Q: Which surface does this nanobody cover?

A: It covers strands and adjoining loops of an AraC-type arabinose-binding/dimerisation domain-containing protein from Dichelobacter nodosus. All structures and outcomes here are computed predictions, plausible but untested by experiment.

Q: Here is the target: MQHYALDPNALLGGILAEDETQQIVQLALQKGNEIPPYCANAVILLIVFNGRAEIITQQEKYTAAQYDIIRLAANERHRISALEDNTLILAVKQFVAA

And the starting nanobody: QVQLQESGGGLVQAGGSLRLSCAASGRTSGIKTMAWFRQTPGKEREFVAAIQWDLDIELYADSVKGRLTISRGNAKNTVSLQMNVLKPDDTAVYYCAAVEGLKSIKEAYWGQGTQVTVSS

Folding the sequences together gives this model.
Amino acid sequence: MQHYALDPNALLGGILAEDETQQIVQLALQKGNEIPPYCANAVILLIVFNGRAEIITQQEKYTAAQYDIIRLAANERHRISALEDNTLILAVKQFVAA
Amino acid sequence: QVQLQESGGGLVQAGGSLRLSCAASGRTSGIKTMAWFRQTPGKEREFVAAIQWDLDIELYADSVKGRLTISRGNAKNTVSLQMNVLKPDDTAVYYCAAVEGLKSIKEAYWGQGTQVTVSS
């Protein structure tokens, strides 16, 4: 059993866990921080634990708040913009290919 | 046990450019984020930009977007801040910070700072 705790006070964030099948990332953002356009050969869940963020894809944008879950398809390009201080997001990447 | 050394500060005319550099030494293997902050007398340190090594993510304060660029330096454990179209409001002491793993800015290592002065 492996366990991890989110730290809302982390600077920016980082990788919590990673192996050949998945990557788990904490993003700790302040208002106006942006994650630049990104995609991976992975299905990505973005789970908002605190704050608010705008998730922008090529086709749409969505304002995600606490307890929202955003599911991004493999290779779906997106960027993230924090709308509030102390915006805490967990990103779970499930890689498509081994 | 991590030491940071900034360089590249100086006096420049408005509209000009400077390139700051920061090198980390010591037990640097755990450093995952490096950042630049700046401070004017009588004010708190202000976030400028940060880079996260593992995610290859760069973040910028709104006040500097499009003018300042953080990047990895030429040497291992080095970051640069390319500063273009400088304004008098950019005058400050610029500090380099480094954070291990997922630790907060309160647990950061700090450099001594380098003065940037922008004259009209």

How are designs compared?

A: Each is judged against the parent, the best design so far. Numbering is sequential along each chain, not an antibody scheme.

Q: What does Leu59 to His do in CDR2?

A: It is predicted to diminish binding. Leucine rests against target Leu12, Leu29 and Asn33, while the histidine design cannot be placed reliably. A polar ring may suit that partly oily patch poorly.

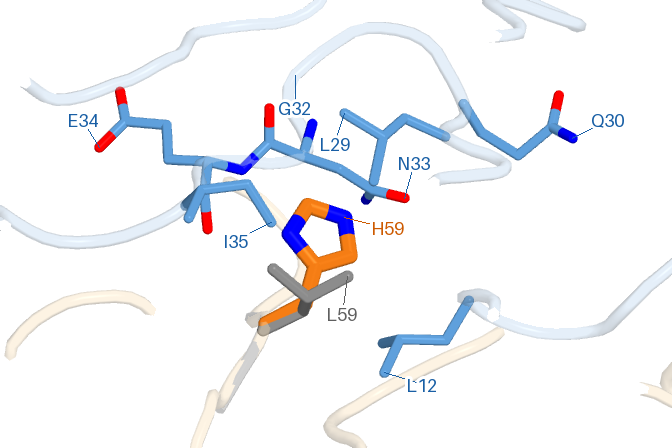
Leu59 to His on the parent's pose, with the old side chain gray, the new orange, and target residues including Leu12, Leu29 and Asn33 blue. Throughout, dashed lines are the polar contacts of just the one model drawn; the text counts only contacts that most of the models share.

Q: And Leu102 to Met in CDR3?

A: Predicted binding is essentially unchanged. Methionine keeps leucine's contacts with target Gly13, Gly14 and Leu16 and adds Ala10 and Gln26, to no evident benefit. Leucine stays.

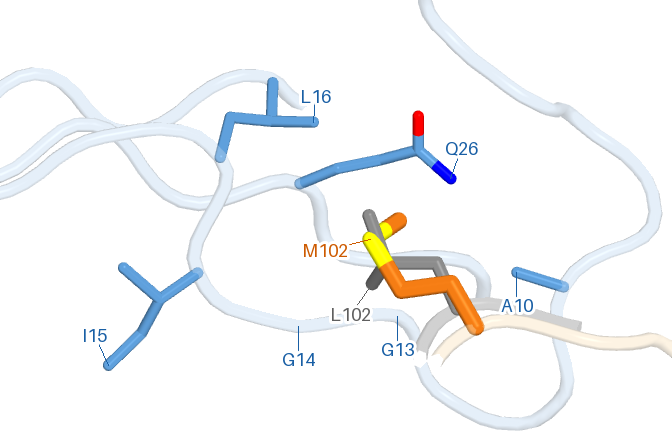
Leu102 to Met beside target Ala10, Gly13, Gly14, Leu16 and Gln26.

Q: What about Gln52 to Thr, Val99 to Tyr and Ser104 to Tyr?

A: The calculation disfavors them. The original residues meet target Leu12, Leu11 and Asn9, respectively. The tyrosines may crowd that loop, but the new arrangement is uncertain and no swap is isolated.

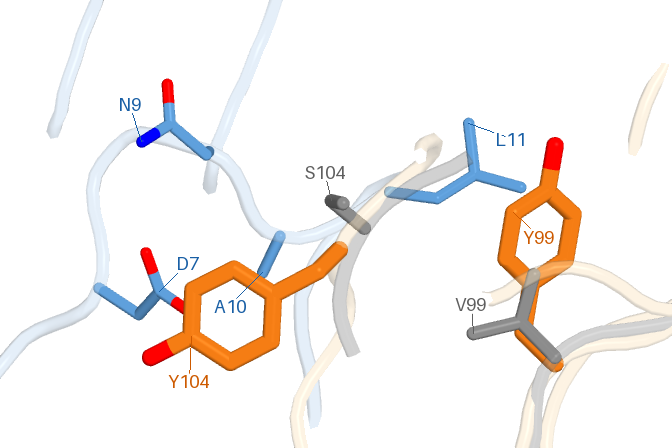
Ser104 to Tyr and Val99 to Tyr on the parent's pose, near target Asn9 and Leu11.

Q: How does Ala50 to Phe fare in CDR2?

A: The modelled interaction gets weaker. Alanine only grazes target Leu12, and phenylalanine yields no dependable pose, suggesting too little room for a ring.

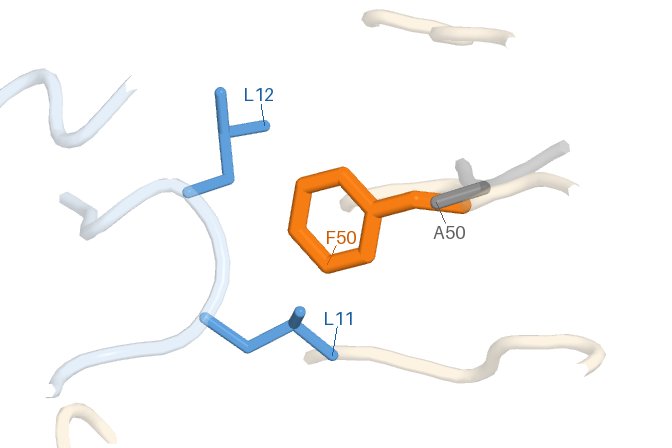
Ala50 to Phe beside target Leu11 and Leu12.

Q: What about Thr33 to Gln, Leu59 to Ala and Leu102 to Arg?

A: This design is predicted to bind more tightly and becomes the parent. In CDR1, Gln33 keeps threonine's contact with target Leu11, and its longer amide side chain hydrogen-bonds to the backbone of Leu12 and Gly13. Binder Ala59 surrenders leucine's packing, only brushing target Leu12 and Glu34, while binder Ala50 settles against Leu12. Arginine covers target Gly13, Gly14 and Leu16 as leucine does. The new bonds may help, but credit belongs to the whole set.

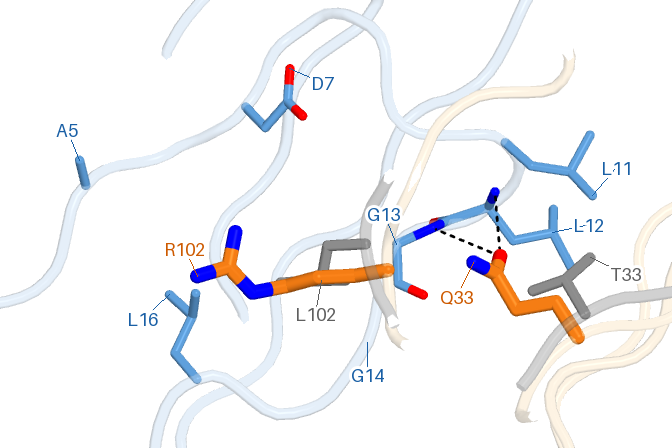
Leu102 to Arg and Thr33 to Gln near target Leu11, Leu12, Gly13 and Leu16.

Q: And Ala50 to Met?

A: It is strongly disfavored by the calculation. Alanine now sits against target Leu12, and the methionine design has no trustworthy placement. Size probably matters more here than oiliness.

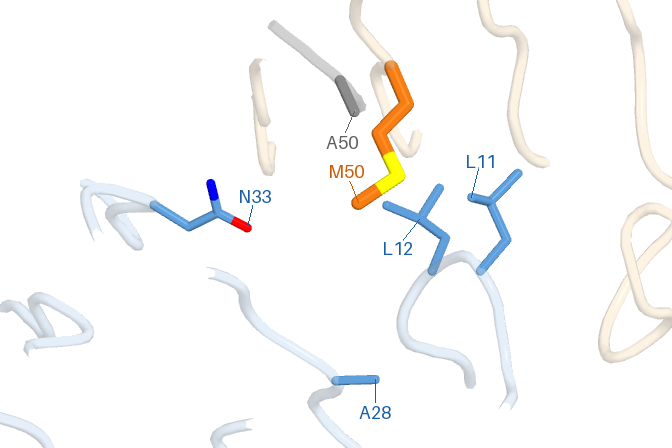
Ala50 to Met near target Leu11, Leu12 and Asn33.

Q: What does Gln52 to Ile do?

A: It is predicted to boost binding greatly and is carried forward. Glutamine contacts target Leu12, whereas isoleucine also covers Gly13 and Gly14. A branched hydrocarbon plausibly fits well against leucine and the backbone that glycines leave exposed. Elsewhere, framework Phe37 and Phe47 gain contact with target Leu11 and Asn33, respectively, and binder Arg102 hydrogen-bonds to the backbone of target Ala5.

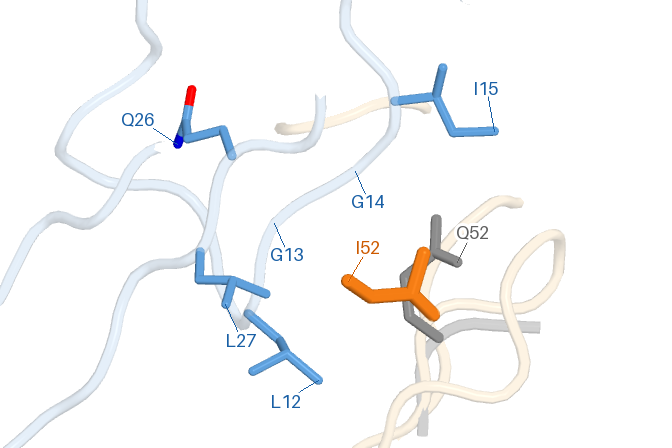
Gln52 to Ile beside target Leu12, Gly13 and Gly14.

Q: And Lys106 to Glu in CDR3?

A: The modelled interaction stays about level, so the parent stands. Neither residue touches the target consistently, which may explain why reversing the charge matters little.

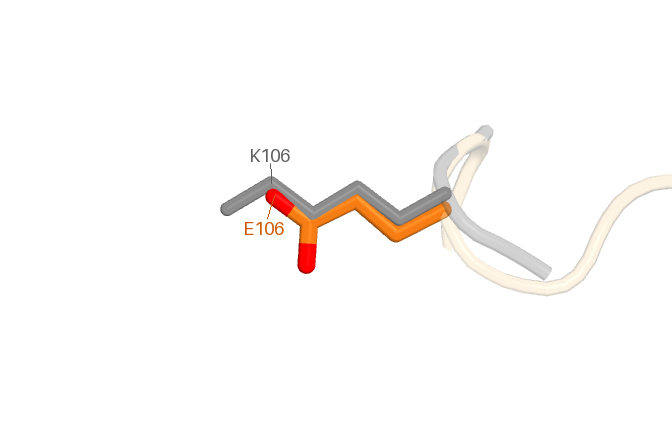
Lys106 to Glu, with no target residue close enough to draw.

Q: What about Ile52 to Val, Gly101 to Ser and Arg102 to Phe?

A: This design is predicted to bind far more weakly. Valine keeps target Leu12 but loses Gly13 and Gly14, and serine loses glycine's faint touch on target Gly13. Phenylalanine lies against target Ile15 and Leu16 but cannot supply arginine's hydrogen bonds to the Ala5 and Ile15 backbone. Bonds from binder Gln33 to target Leu12 and binder Tyr60 to target Glu34 also disappear, so the damage looks distributed.

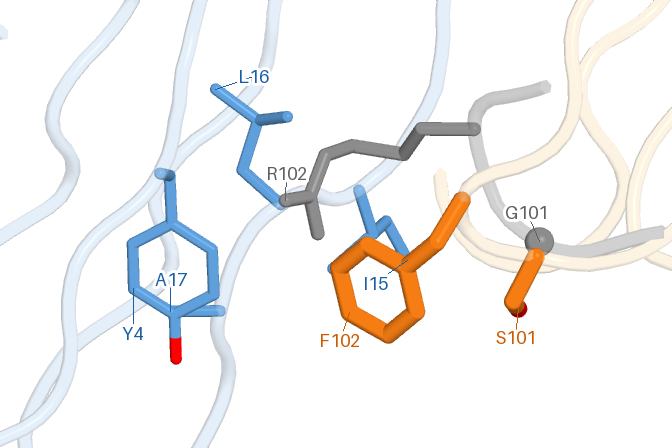
Arg102 to Phe and Gly101 to Ser near target Ile15 and Leu16, with the parent laid onto the new pose.

Q: And Ala35 to Val, Ala50 to Met and Ile51 to Ser?

A: The calculation heavily disfavors them and leaves the pose unresolved. In the parent, Ala50 nestles against target Leu11 and Leu12, which binder Ala35 and Ile51 respectively skim. Methionine is already disfavored alone and could account for the loss.

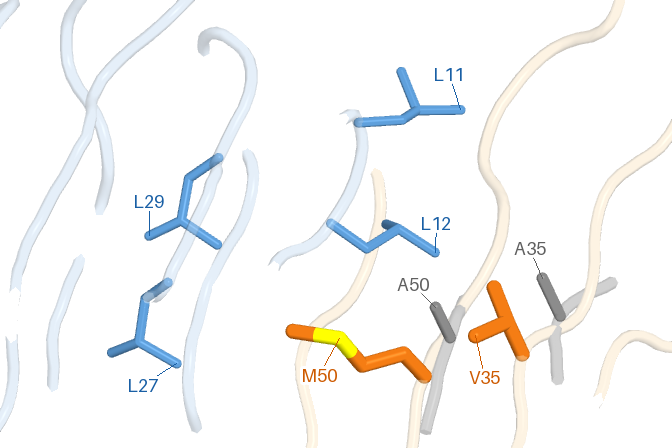
Ala50 to Met and Ala35 to Val near target Leu11 and Leu12.

Q: How about Gln33 to Leu, Ile57 to Val and Ala59 to Val?

A: The modelled interaction gets much weaker. Leucine touches target Leu11 and Leu12, but its side chain cannot hydrogen-bond to their backbone. Binder position 57 shifts from target Leu27 to Ile35 and Tyr38, and position 59 adds target Leu29 and Asn33. Meanwhile, binder Phe37 and Ala50 lose contact with target Leu11 and Leu12, respectively, and binder Asp62 nears the similarly charged target Glu34. The new packing apparently cannot compensate.

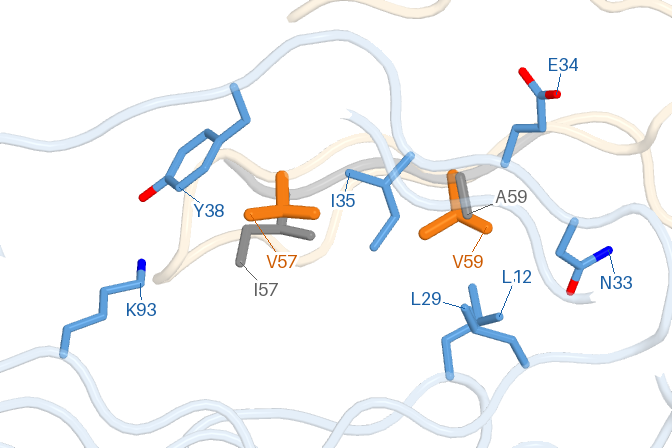
Ala59 to Val and Ile57 to Val near target Leu12, Leu29, Ile35 and Tyr38.

Q: And Ala35 to Asn, Ile52 to Thr and Asp54 to Glu?

A: Together they are predicted to diminish binding sharply, with no reliable pose. The parent's Ala35 and Asp54 only graze target Leu11 and Ile15. Losing isoleucine's fit over target Leu12, Gly13 and Gly14 is one possible cause.

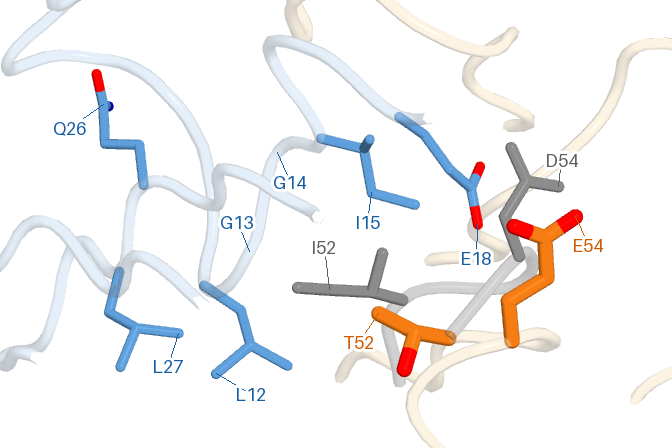
Ile52 to Thr and Asp54 to Glu near target Leu12, Gly13, Gly14 and Ile15.

Q: What does Asp54 to Val do alone?

A: It is disfavored by the calculation. Aspartate's light touch on target Ile15 disappears, as does binder Glu58's contact with target Pro36. Valine gains no lasting contact in return.

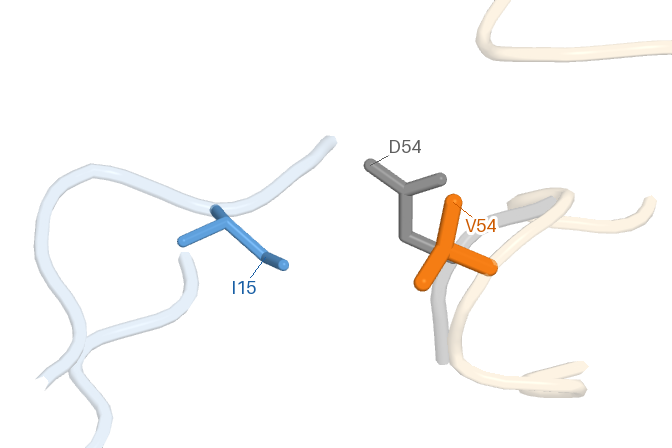
Asp54 to Val beside target Ile15.

Q: And Asp54 to Tyr?

A: That design is predicted to bind much more weakly. Tyrosine finds no stable partner, binder Arg102 loses target Asp7, and binder Asp62 approaches the negative target Glu34. Aspartate's slight contact hardly explains this; perhaps its short, charged side chain supports CDR2's shape.

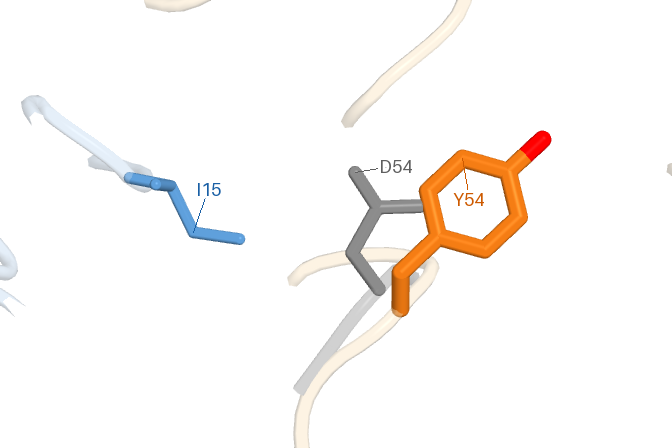
Asp54 to Tyr beside target Ile15.

Q: What about Trp53 to Leu in CDR2?

A: The calculation favors it, making this the parent. Neither side chain steadily contacts the target, so the effect is presumably indirect. Binder Arg102 gains target Gln26, but binder Glu58 loses target Pro36 and binder Lys65 nears the positive target Arg79. These mixed changes do not clearly explain the gain.

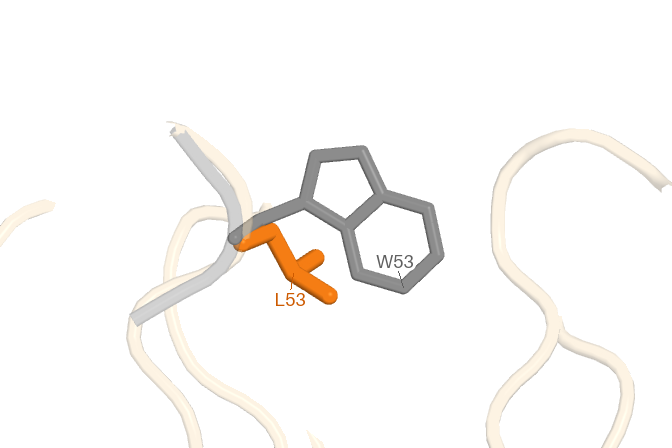
Trp53 to Leu, with no target residue near enough to show.

Q: And Ser104 to Leu in CDR3?

A: The modelled interaction gets far weaker. Serine tucks against target Asn9, whereas the leucine design cannot be positioned with confidence. A larger, oily group may fit this polar loop badly.

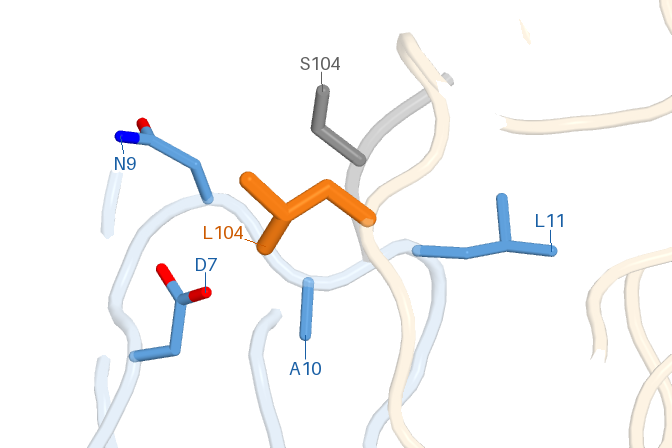
Ser104 to Leu near target Asp7, Asn9 and Leu11.

Q: What about Ser104 to Arg?

A: It is predicted to diminish binding. Arginine keeps target Asn9 and adds a salt bridge to Asp7, and binder Gln33 gains packing against target Gly13, but binder Arg102 loses target Gln26. Serine's smallness may be worth more than the charge pair.

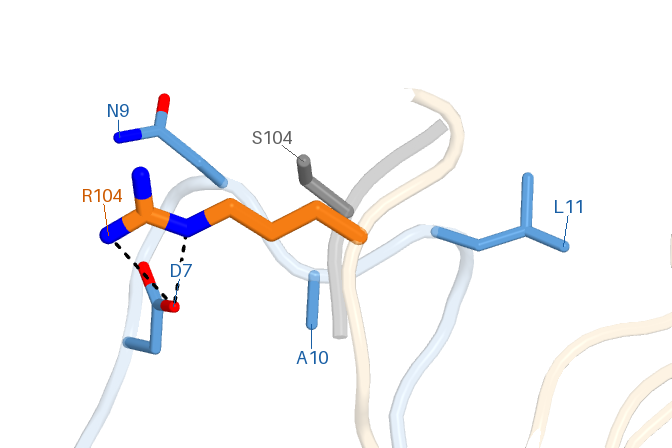
Ser104 to Arg near target Asp7 and Asn9.

Q: And Ala50 to Val, Asp54 to Leu and Lys103 to His?

A: The calculation strongly disfavors this design and offers no dependable pose. In the parent, Ala50 meets target Leu11 and Leu12, Asp54 rests on target Ile15, and Lys103 forms a backbone hydrogen bond with target Leu11. Earlier swaps cast suspicion on positions 50 and 54, but the effects cannot be separated.

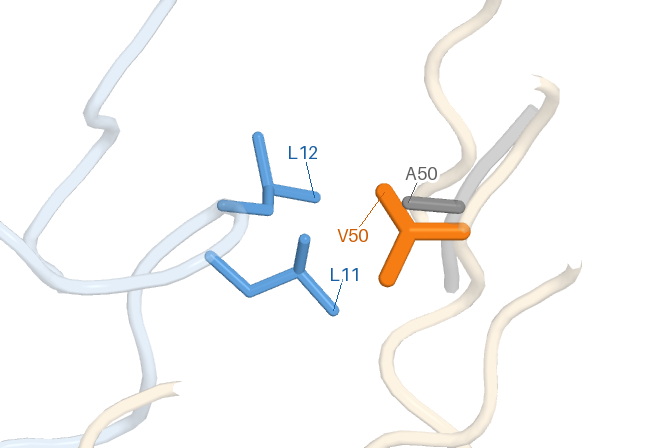
Ala50 to Val beside target Leu11 and Leu12.

Q: Which design is best overall?

A: The one carrying Thr33 to Gln, Gln52 to Ile, Trp53 to Leu, Leu59 to Ala and Leu102 to Arg. It is predicted to bind far more tightly than the start, with a confidently modelled interface.

Its sequence: QVQLQESGGGLVQAGGSLRLSCAASGRTSGIKQMAWFRQTPGKEREFVAAIILDLDIEAYADSVKGRLTISRGNAKNTVSLQMNVLKPDDTAVYYCAAVEGRKSIKEAYWGQGTQVTVSS

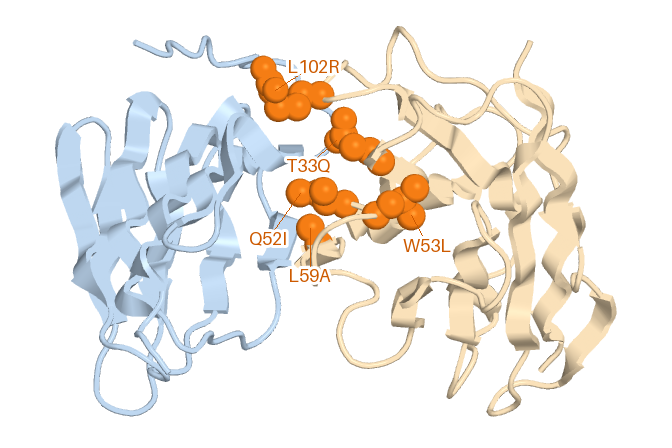
The final complex, with the target pale blue, the binder pale orange and changed side chains as orange spheres.

Q: What does this target want from a binder?

A: The predictions favor hydrophobic packing around target Leu11 and Leu12, combined with hydrogen bonds to nearby backbone. Binder Phe37, Val99 and Ile105 surround the first leucine, Ile52 and Ala59 meet the second, and Ala50 touches both. Isoleucine at 52 gives the clearest single gain. Binder Gln33 and Arg102 supply side chains that bond to target backbone, though they are favored only as a set with Ala59. Framework Tyr60 and Asp62 bond to the backbone of target Glu34 and Gly32, and binder Lys65 pairs with Glu34's charge.

On the binder, the predictions also favor tiny alanine at 50, small polar serine at 104, aspartate at 54 and leucine over tryptophan at 53. They disfavor bulk at 50 or 104, valine or tyrosine at 54, histidine at 59, and combinations that trade backbone hydrogen bonds for oily contacts.